User: What surface does this 86-residue minibinder cover on its target, the bacterial immunity protein 27 of a polymorphic toxin system?

Target sequence: MKLKSEETKLIGNWIFDNEKIITDPVSERINYLIKNYLIKIKTDESGWDILYQDIEDKRYWELIFSQSNLQGGGPPSLLSIDETIAKKKYNILNK

Starting binder sequence: NPKEENMTPEQLKAKKELEEAQKKFGRISFEILFNEPKEEQFELLFEVLDKMKRLQKIVGSKEVYEQVKKYAKIAKILYKQWLAAQ

Predicted starting complex, target first:
């Protein structure tokens, strides 16, 4: 399902179920979007944060794995960021 | 972050490196859950966990120790879950 204009963040979670980890619906939607809809642009200097762009409205989105310690384990977050921050963090220069 | 007020430069550096290791762990675990993982991905996951264990000793905080225990539990569950599916 495409991203709505009012959406600015998708925060994934892991569900612990009797010695198993299963994915939540938001993490599944993040995975669908990055594989089927969003365009991968570049990773950041660390190599672990990933910049994507929505082809329809040109908004930038970053996939990050910085979660509060309440969840543990590194569920995904997909966050809209403005163009100025994206260009600086991901070193996108017009040459 | 309030926990940084009583840390040495070495502890602060280790905490920053630990945060980067957390990002790496998260990305690898995400790939394991959503892709068909190979044993190589688990080798990388456990290497990152070992790095977190070394860094937590430098940071020395009970909260960081408990945090790394959670990552260790997750890695074990993911690996056990993968083995069961082979």
């Amino acid at each position: 399902m495409k991203l709505k204009s009012e959406e600015t963040k998708l925060i994934g979670n892991w569900i612990f179920d009797n010695e198993k980890i299963i994915t939540d619906p938001v993490s599944e939607r993040i995975n669908y979007l990055i594989k089927n809809y969003l365009i991968k642009i570049k990773t950041d200097e660390s190599g672990w944060d990933i910049l994507y762009q929505d082809i329809e409205d040109k908004r930038y989105w970053e996939l990050i794995f910085s979660q509060s310690n309440l969840q543990g384990g590194g569920p995904p977050s997909l966050l809209s960021i403005d163009e100025t921050i994206a260009k600086k963090k991901y070193n996108i220069l017009n040459k | 972050n309030p926990k940084e007020e009583n840390m040495t430069p070495e502890q602060l550096k280790a905490k920053k490196e630990l945060e980067e290791a957390q990002k790496k762990f998260g990305r690898i675990s995400f790939e394991i859950l959503f892709n068909e993982p190979k044993e190589e991905q688990f080798e990388l996951l456990f290497e990152v966990l070992d790095k977190m264990k070394r860094l937590q000793k430098i940071v020395g905080s009970k909260e960081v120790y408990e945090q790394v225990k959670k990552y260790a539990k997750i890695a074990k569950i993911l690996y056990k879950q993968w083995l069961a599916a082979q």

Advisor: It covers strands bearing target Trp14, Phe16 and Ile21, a helix running through Ser27, Asn31 and Lys35, and loops carrying Trp48, Phe65 and a string of glycines. The binder meets them mainly with its second and fourth helices. Every structure here, and every gain, loss or tie, is computed rather than measured.

User: Take the starting binder as the reference, the best design so far. Which binds more strongly, the reference or a mutant with Arg27Ile and Ser29Pro?

Advisor: The reference is predicted to bind far more strongly. In its second helix, Arg27 lies against target Trp48, Ile50 and Phe65 and hydrogen-bonds to the Gly47 backbone, while Ser29 only grazes target Trp14. The mutant cannot be placed reliably on the target. Isoleucine lacks arginine's reach and polar tip, and proline can disrupt a helix, so either change could be responsible.

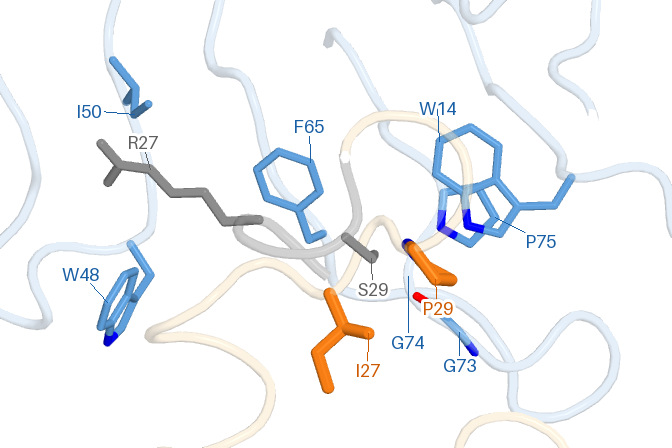
Arg27Ile and Ser29Pro laid onto the earlier pose near target Trp14, Trp48, Ile50 and Phe65, with old side chains gray, new ones orange and target residues blue. Each close-up shows one of several predicted models, with close polar atoms joined by dashes; the description keeps to bonds found in a majority of the models.

User: Is there any binding penalty from Phe34Trp?

Advisor: Yes, a large predicted penalty. At the end of the second helix, Phe34 rests on target Thr23, Ser27, Glu28 and Asn31, and its backbone hydrogen-bonds to Lys35. Tryptophan keeps all of these, but binder Leu33 loses target Ile21, while binder Tyr71 gains a hydrogen bond to target Ser68. The larger ring may shift how the binder sits.

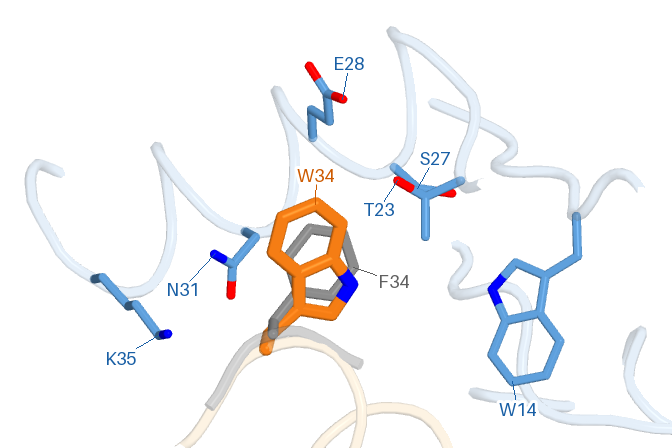
Phe34Trp beside target Thr23, Ser27, Glu28 and Asn31.

User: Could Phe34Tyr with Ile74Ala cost the binder some of its grip?

Advisor: Yes, the modelled grip loosens. Tyrosine retains the ring's packing, trading the bond to target Lys35 for bonds to the Ser27 and Glu28 backbone. In the fourth helix, Ile74 presses against target Phe16, Ile21 and Gly72, whereas alanine hardly reaches the surface. Lost hydrophobic packing is a plausible cause, though the two changes cannot be separated.

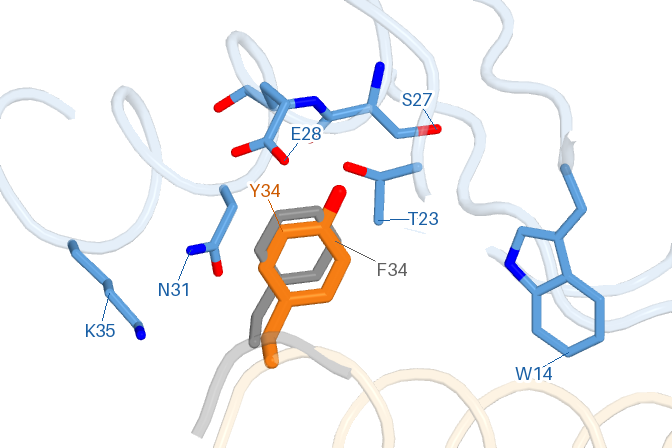
Phe34Tyr among target Thr23, Ser27, Glu28 and Asn31.

User: Is binding diminished in the Phe30Trp mutant?

Advisor: Yes, predicted binding is diminished. Phe30, in the second helix, nestles among target Asn31, Ile34, Phe65 and Pro76. Tryptophan touches the same residues, but the backbone bond from binder Phe34 to target Lys35 disappears. This largely hydrophobic site may have little room for a second ring.

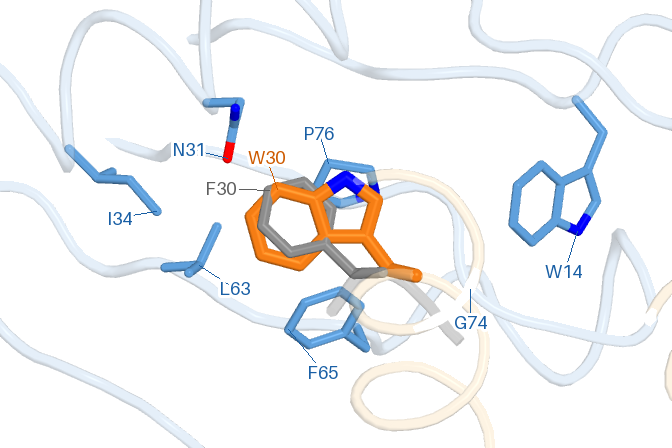
Phe30Trp with target Asn31, Ile34, Phe65 and Pro76.

User: Does Phe25Asn improve recognition of the target?

Advisor: No, computed recognition is essentially unaffected. Phe25, also in the second helix, leans on target Gly73, and asparagine makes no lasting contact. That touch on the glycine-rich loop seems dispensable.

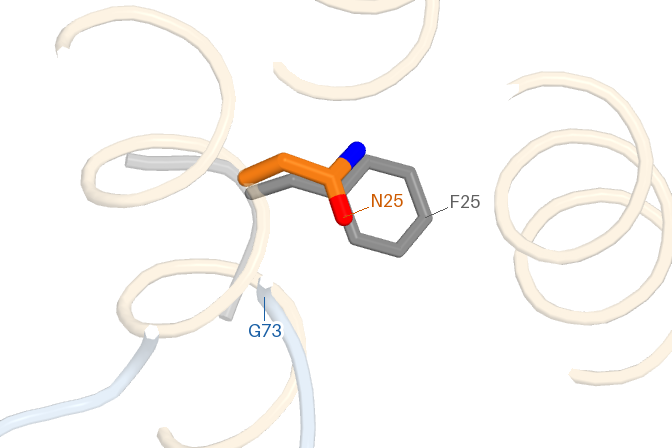
Phe25Asn near target Gly73.

User: How does Phe34Asp with Tyr71Phe rank against the reference?

Advisor: The reference is expected to bind more strongly. Of the phenylalanine's partners, aspartate keeps only target Asn31, and it brings negative charge near target Glu28. In the fourth helix, Tyr71 touches target Gly73, and its replacement spreads onto Ser68, Asn69 and Gly72 as well. Losing the ring at 34 is the likelier problem, but neither change is tested alone.

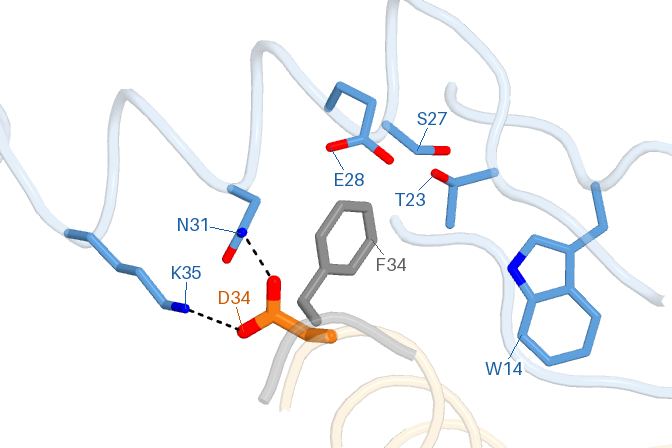
Phe34Asp beside target Ser27, Glu28, Asn31 and Lys35.

User: Does Gln22Glu carry a binding penalty?

Advisor: None is predicted, and no bonus either. Both side chains at this second-helix position merely brush target Phe65, so the new charge apparently has little to interact with.

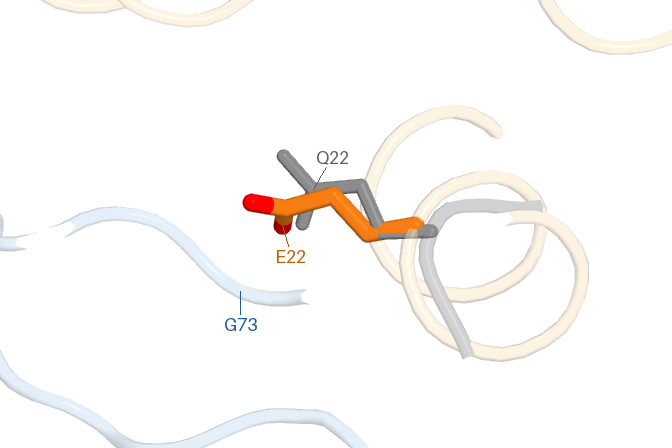
Gln22Glu with target Gly73.

User: Could Phe34Lys weaken the binder's hold?

Advisor: Yes, the modelled hold loosens greatly. Lysine touches and hydrogen-bonds to target Asn31 but gives up Thr23, Ser27 and Glu28, and its positive charge sits near target Lys35. Binder Phe30 also loses target Ile34. One hydrogen bond seems poor compensation for lost ring packing and likely repulsion.

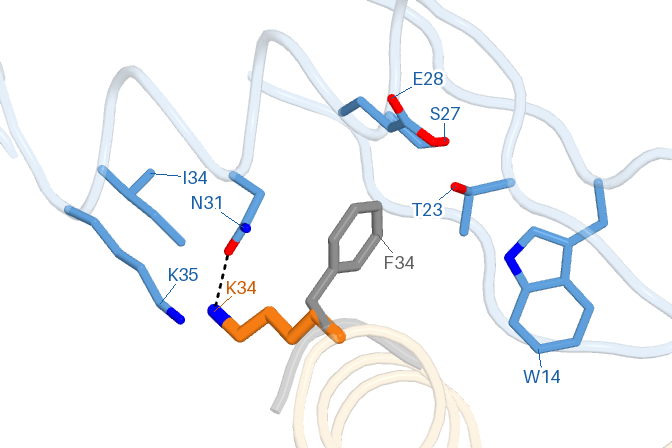
Phe34Lys near target Asn31, Ile34 and Lys35.

User: Does Gln22Pro diminish binding?

Advisor: No, predicted binding is undiminished. Proline exchanges glutamine's faint contact with target Phe65 for packing against target Gln67. Proline often strains a helix, yet the prediction tolerates it here, as it does glutamate.

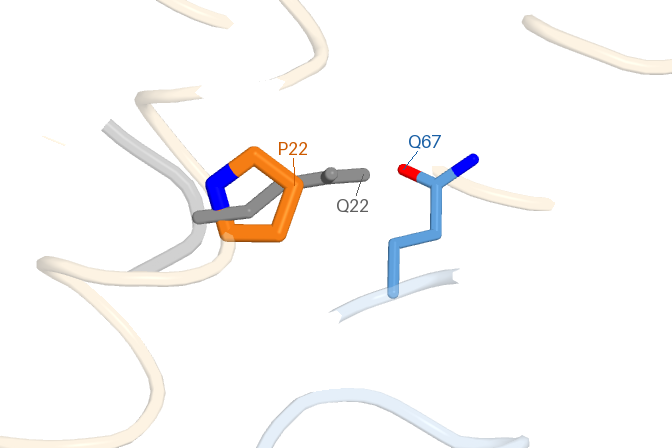
Gln22Pro next to target Gln67.

User: Is the target recognized better with Lys80Gln?

Advisor: No, recognition is modelled as about the same. Neither residue at this fourth-helix position stays in contact with the target, which probably explains why removing the charge matters so little.

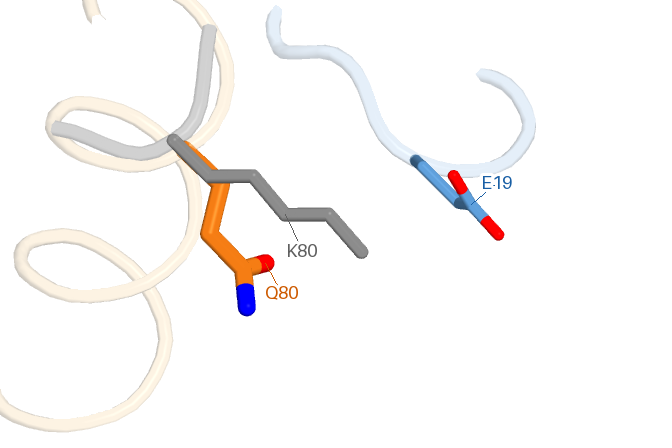
Lys80Gln with target Glu19.

User: Which binds more strongly, the reference or Lys70Pro with Ile74Leu?

Advisor: Neither; they look equivalent in the predictions. In the fourth helix, Lys70 hydrogen-bonds to the backbone of target Asn69, whereas proline rests on Gly72. Leucine at 74 keeps target Ile21 and swaps Phe16 and Gly72 for Trp14. A similarly sized hydrophobic side chain seems adequate there, although the changes could offset each other.

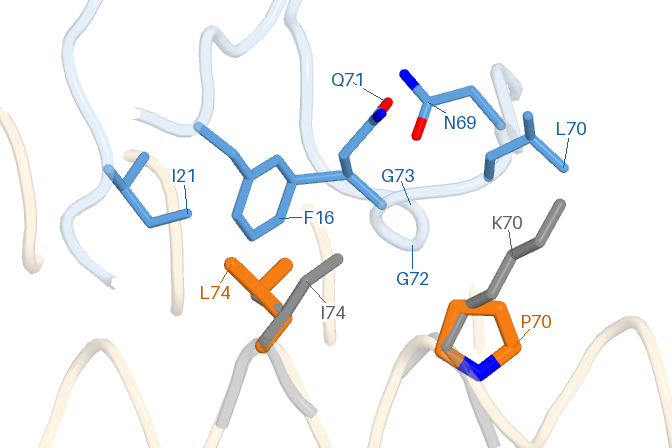
Ile74Leu and Lys70Pro with target Phe16, Ile21, Asn69 and Gly72.

User: Any penalty from Lys24Glu?

Advisor: No computed penalty, and no gain. Lysine and glutamate both lie against target Trp48 from the second helix, suggesting that the sign of the charge hardly matters to this contact.

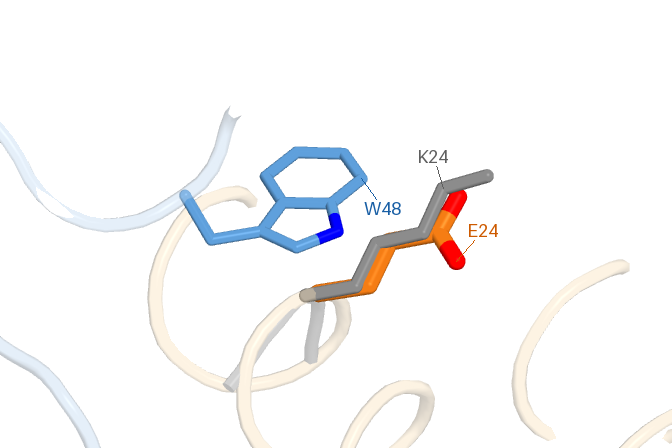
Lys24Glu beside target Trp48.

User: Could Phe34Tyr with Gln81Glu cost some grip?

Advisor: Yes, the predicted grip slackens. Tyrosine again keeps the ring's packing but loses the bond to target Lys35, this time bonding to the Asp24 backbone. In the fourth helix, Glu81 preserves glutamine's bond to the target Ile21 backbone but no longer rests on Lys20, and binder Ile77 picks up target Glu19. Either change could contribute.

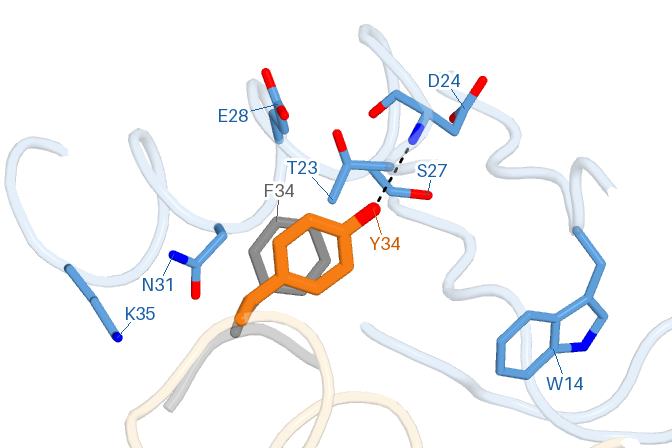
Phe34Tyr with target Thr23, Asp24, Ser27, Glu28 and Asn31.

User: Is binding reduced by Ile77Tyr?

Advisor: Yes, it is expected to fall. Both residues reach from the fourth helix to target Phe16, Lys20 and Ile21. With tyrosine, binder Lys73 gains target Phe16, but binder Ile74 and Gln81 lose their contacts with target Ile21. The bulky ring may pry its neighbours away from that strand.

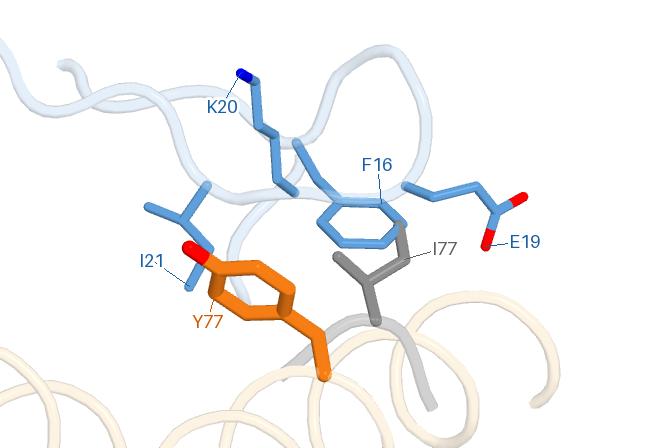
Ile77Tyr against target Phe16, Lys20 and Ile21.

User: Do Asn1Ser and Lys76Arg together improve recognition?

Advisor: No, predicted recognition stays level. Position 1 is at the binder's tip and 76 is in the fourth helix, and neither engages the target consistently before or after.

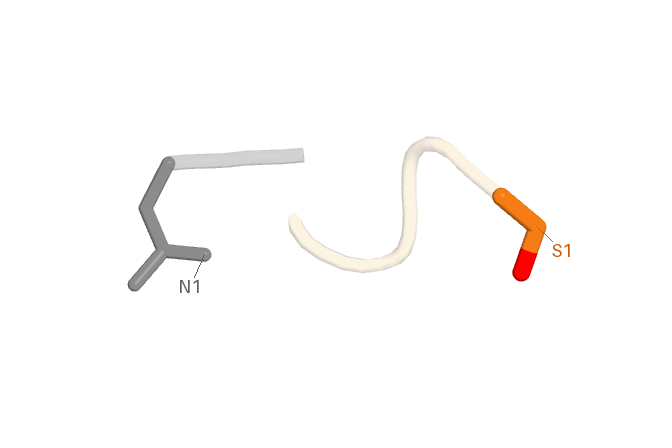
Asn1Ser, with the old binder laid onto the new pose and no target residue close enough to draw.

User: Rank Lys24Gly against the reference: which binds more strongly?

Advisor: The mutant appears stronger in the predictions and becomes the reference. Glycine gives up most of lysine's contact with target Trp48, but hydrogen bonds form nearby: binder Glu20 to target Ser46, the binder Gln22 backbone to target Ser68, and binder Arg27 to the target Trp48 backbone. Since glutamate at 24 is neutral, the benefit probably comes from removing bulk, letting the helix settle closer.

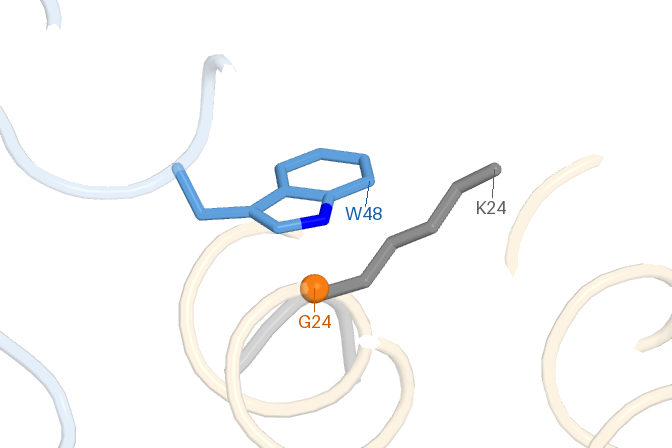
Lys24Gly beside target Trp48.

User: On that reference, is there a penalty from Glu20Asn with Lys70Ser?

Advisor: None; the pair is a predicted bonus, and this mutant becomes the reference. In the second helix, Glu20 hydrogen-bonds to target Ser46 and, through its backbone, to Trp48, while asparagine only skims them. At 70, lysine now just grazes target Leu70 and Gly72, and serine grazes Gln71 and Gly72. Binder Gln22 and Tyr71 also lose hydrogen bonds to target Ser68, and Tyr71 one to Asn69. These contacts do not explain the gain, and neither change can be credited alone.

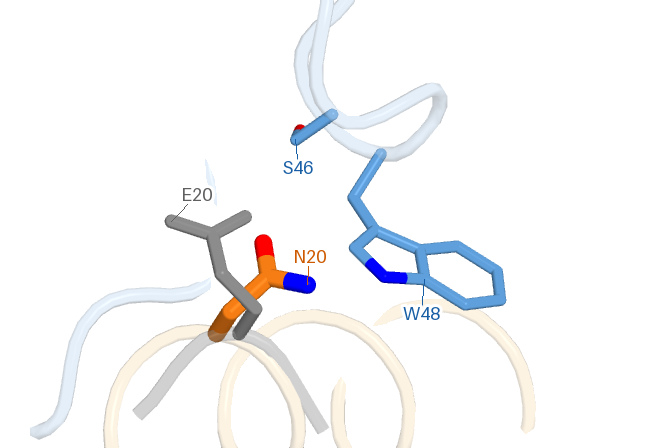
Glu20Asn near target Ser46 and Trp48.

User: Could Gly24Arg with Lys73Arg loosen the grip?

Advisor: Yes, the computed grip loosens. Arg24 restores packing against target Trp48, and Arg73, in the fourth helix, reaches target Phe16 where lysine has no stable contact. The result fits a preference for little bulk at 24, though Arg73 may share the responsibility.

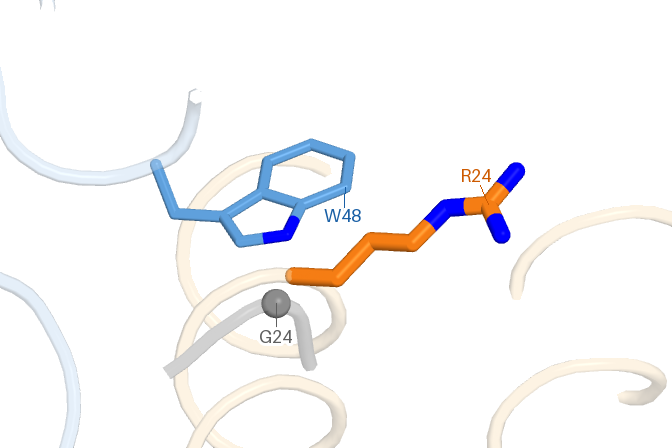
Gly24Arg against target Trp48.

User: Is binding diminished with Phe34Tyr and Ile77Val?

Advisor: Yes, it is predicted to drop sharply. Tyrosine keeps the ring's packing but loses the bond to target Lys35 with no replacement. The shorter valine holds target Lys20 and Ile21 but lets go of Phe16, while binder Ser29 gains target Trp14. Every mutant containing Tyr34 falls behind, which makes the added hydroxyl suspect, but it always comes with another change.

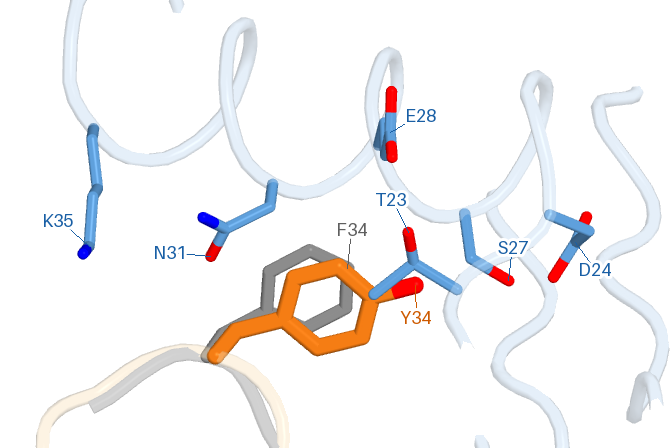
Phe34Tyr with target Thr23, Ser27, Glu28, Asn31 and Lys35.

User: Which design is best overall?

Advisor: The one carrying Glu20Asn, Lys24Gly and Lys70Ser. It is predicted to bind far better than the starting binder, with a confidently modelled interface.

Its sequence is: NPKEENMTPEQLKAKKELENAQKGFGRISFEILFNEPKEEQFELLFEVLDKMKRLQKIVGSKEVYEQVKSYAKIAKILYKQWLAAQ

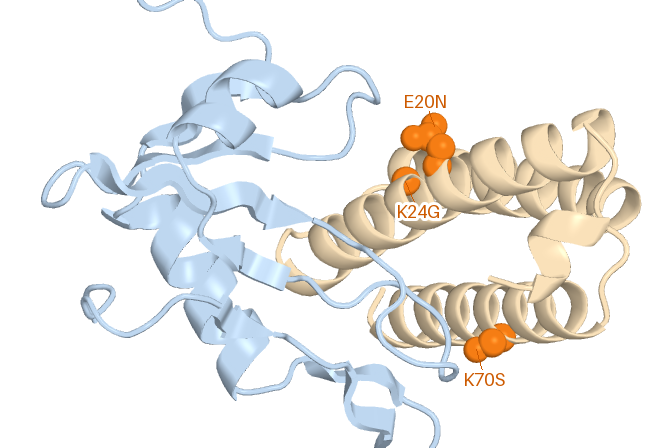
The whole final complex, with the target pale blue, the binder pale orange and the side chains that differ from the start as orange spheres.

User: What does this target want from a binder?

Advisor: The predictions favor phenylalanine at binder positions 30 and 34, the first among target Ile34, Phe65 and Pro76, the second against Thr23 and the Ser27 to Asn31 stretch. Tryptophan is disfavored at both, as is lysine at 34, and aspartate and tyrosine at 34 appear only in mutants that fare worse.

They also favor medium-sized aliphatic side chains against target Phe16 and Ile21: isoleucine or perhaps leucine at 74, and isoleucine at 77, where tyrosine seems too bulky. Binder Leu33, Leu78 and Gln81 complete that patch. Around target Trp48, the favored design retains binder Arg27 and the salt bridge from binder Lys23 to target Asp49, with glycine at 24 in place of a long side chain. Asn20 and Ser70 are supported as a pair, while binder positions 1, 22, 25, 76 and 80 look tolerant.

The predictions argue against combining Arg27Ile with Ser29Pro, and against adding bulk just to make contacts. This surface appears to reward side chains that fit without displacing their neighbours.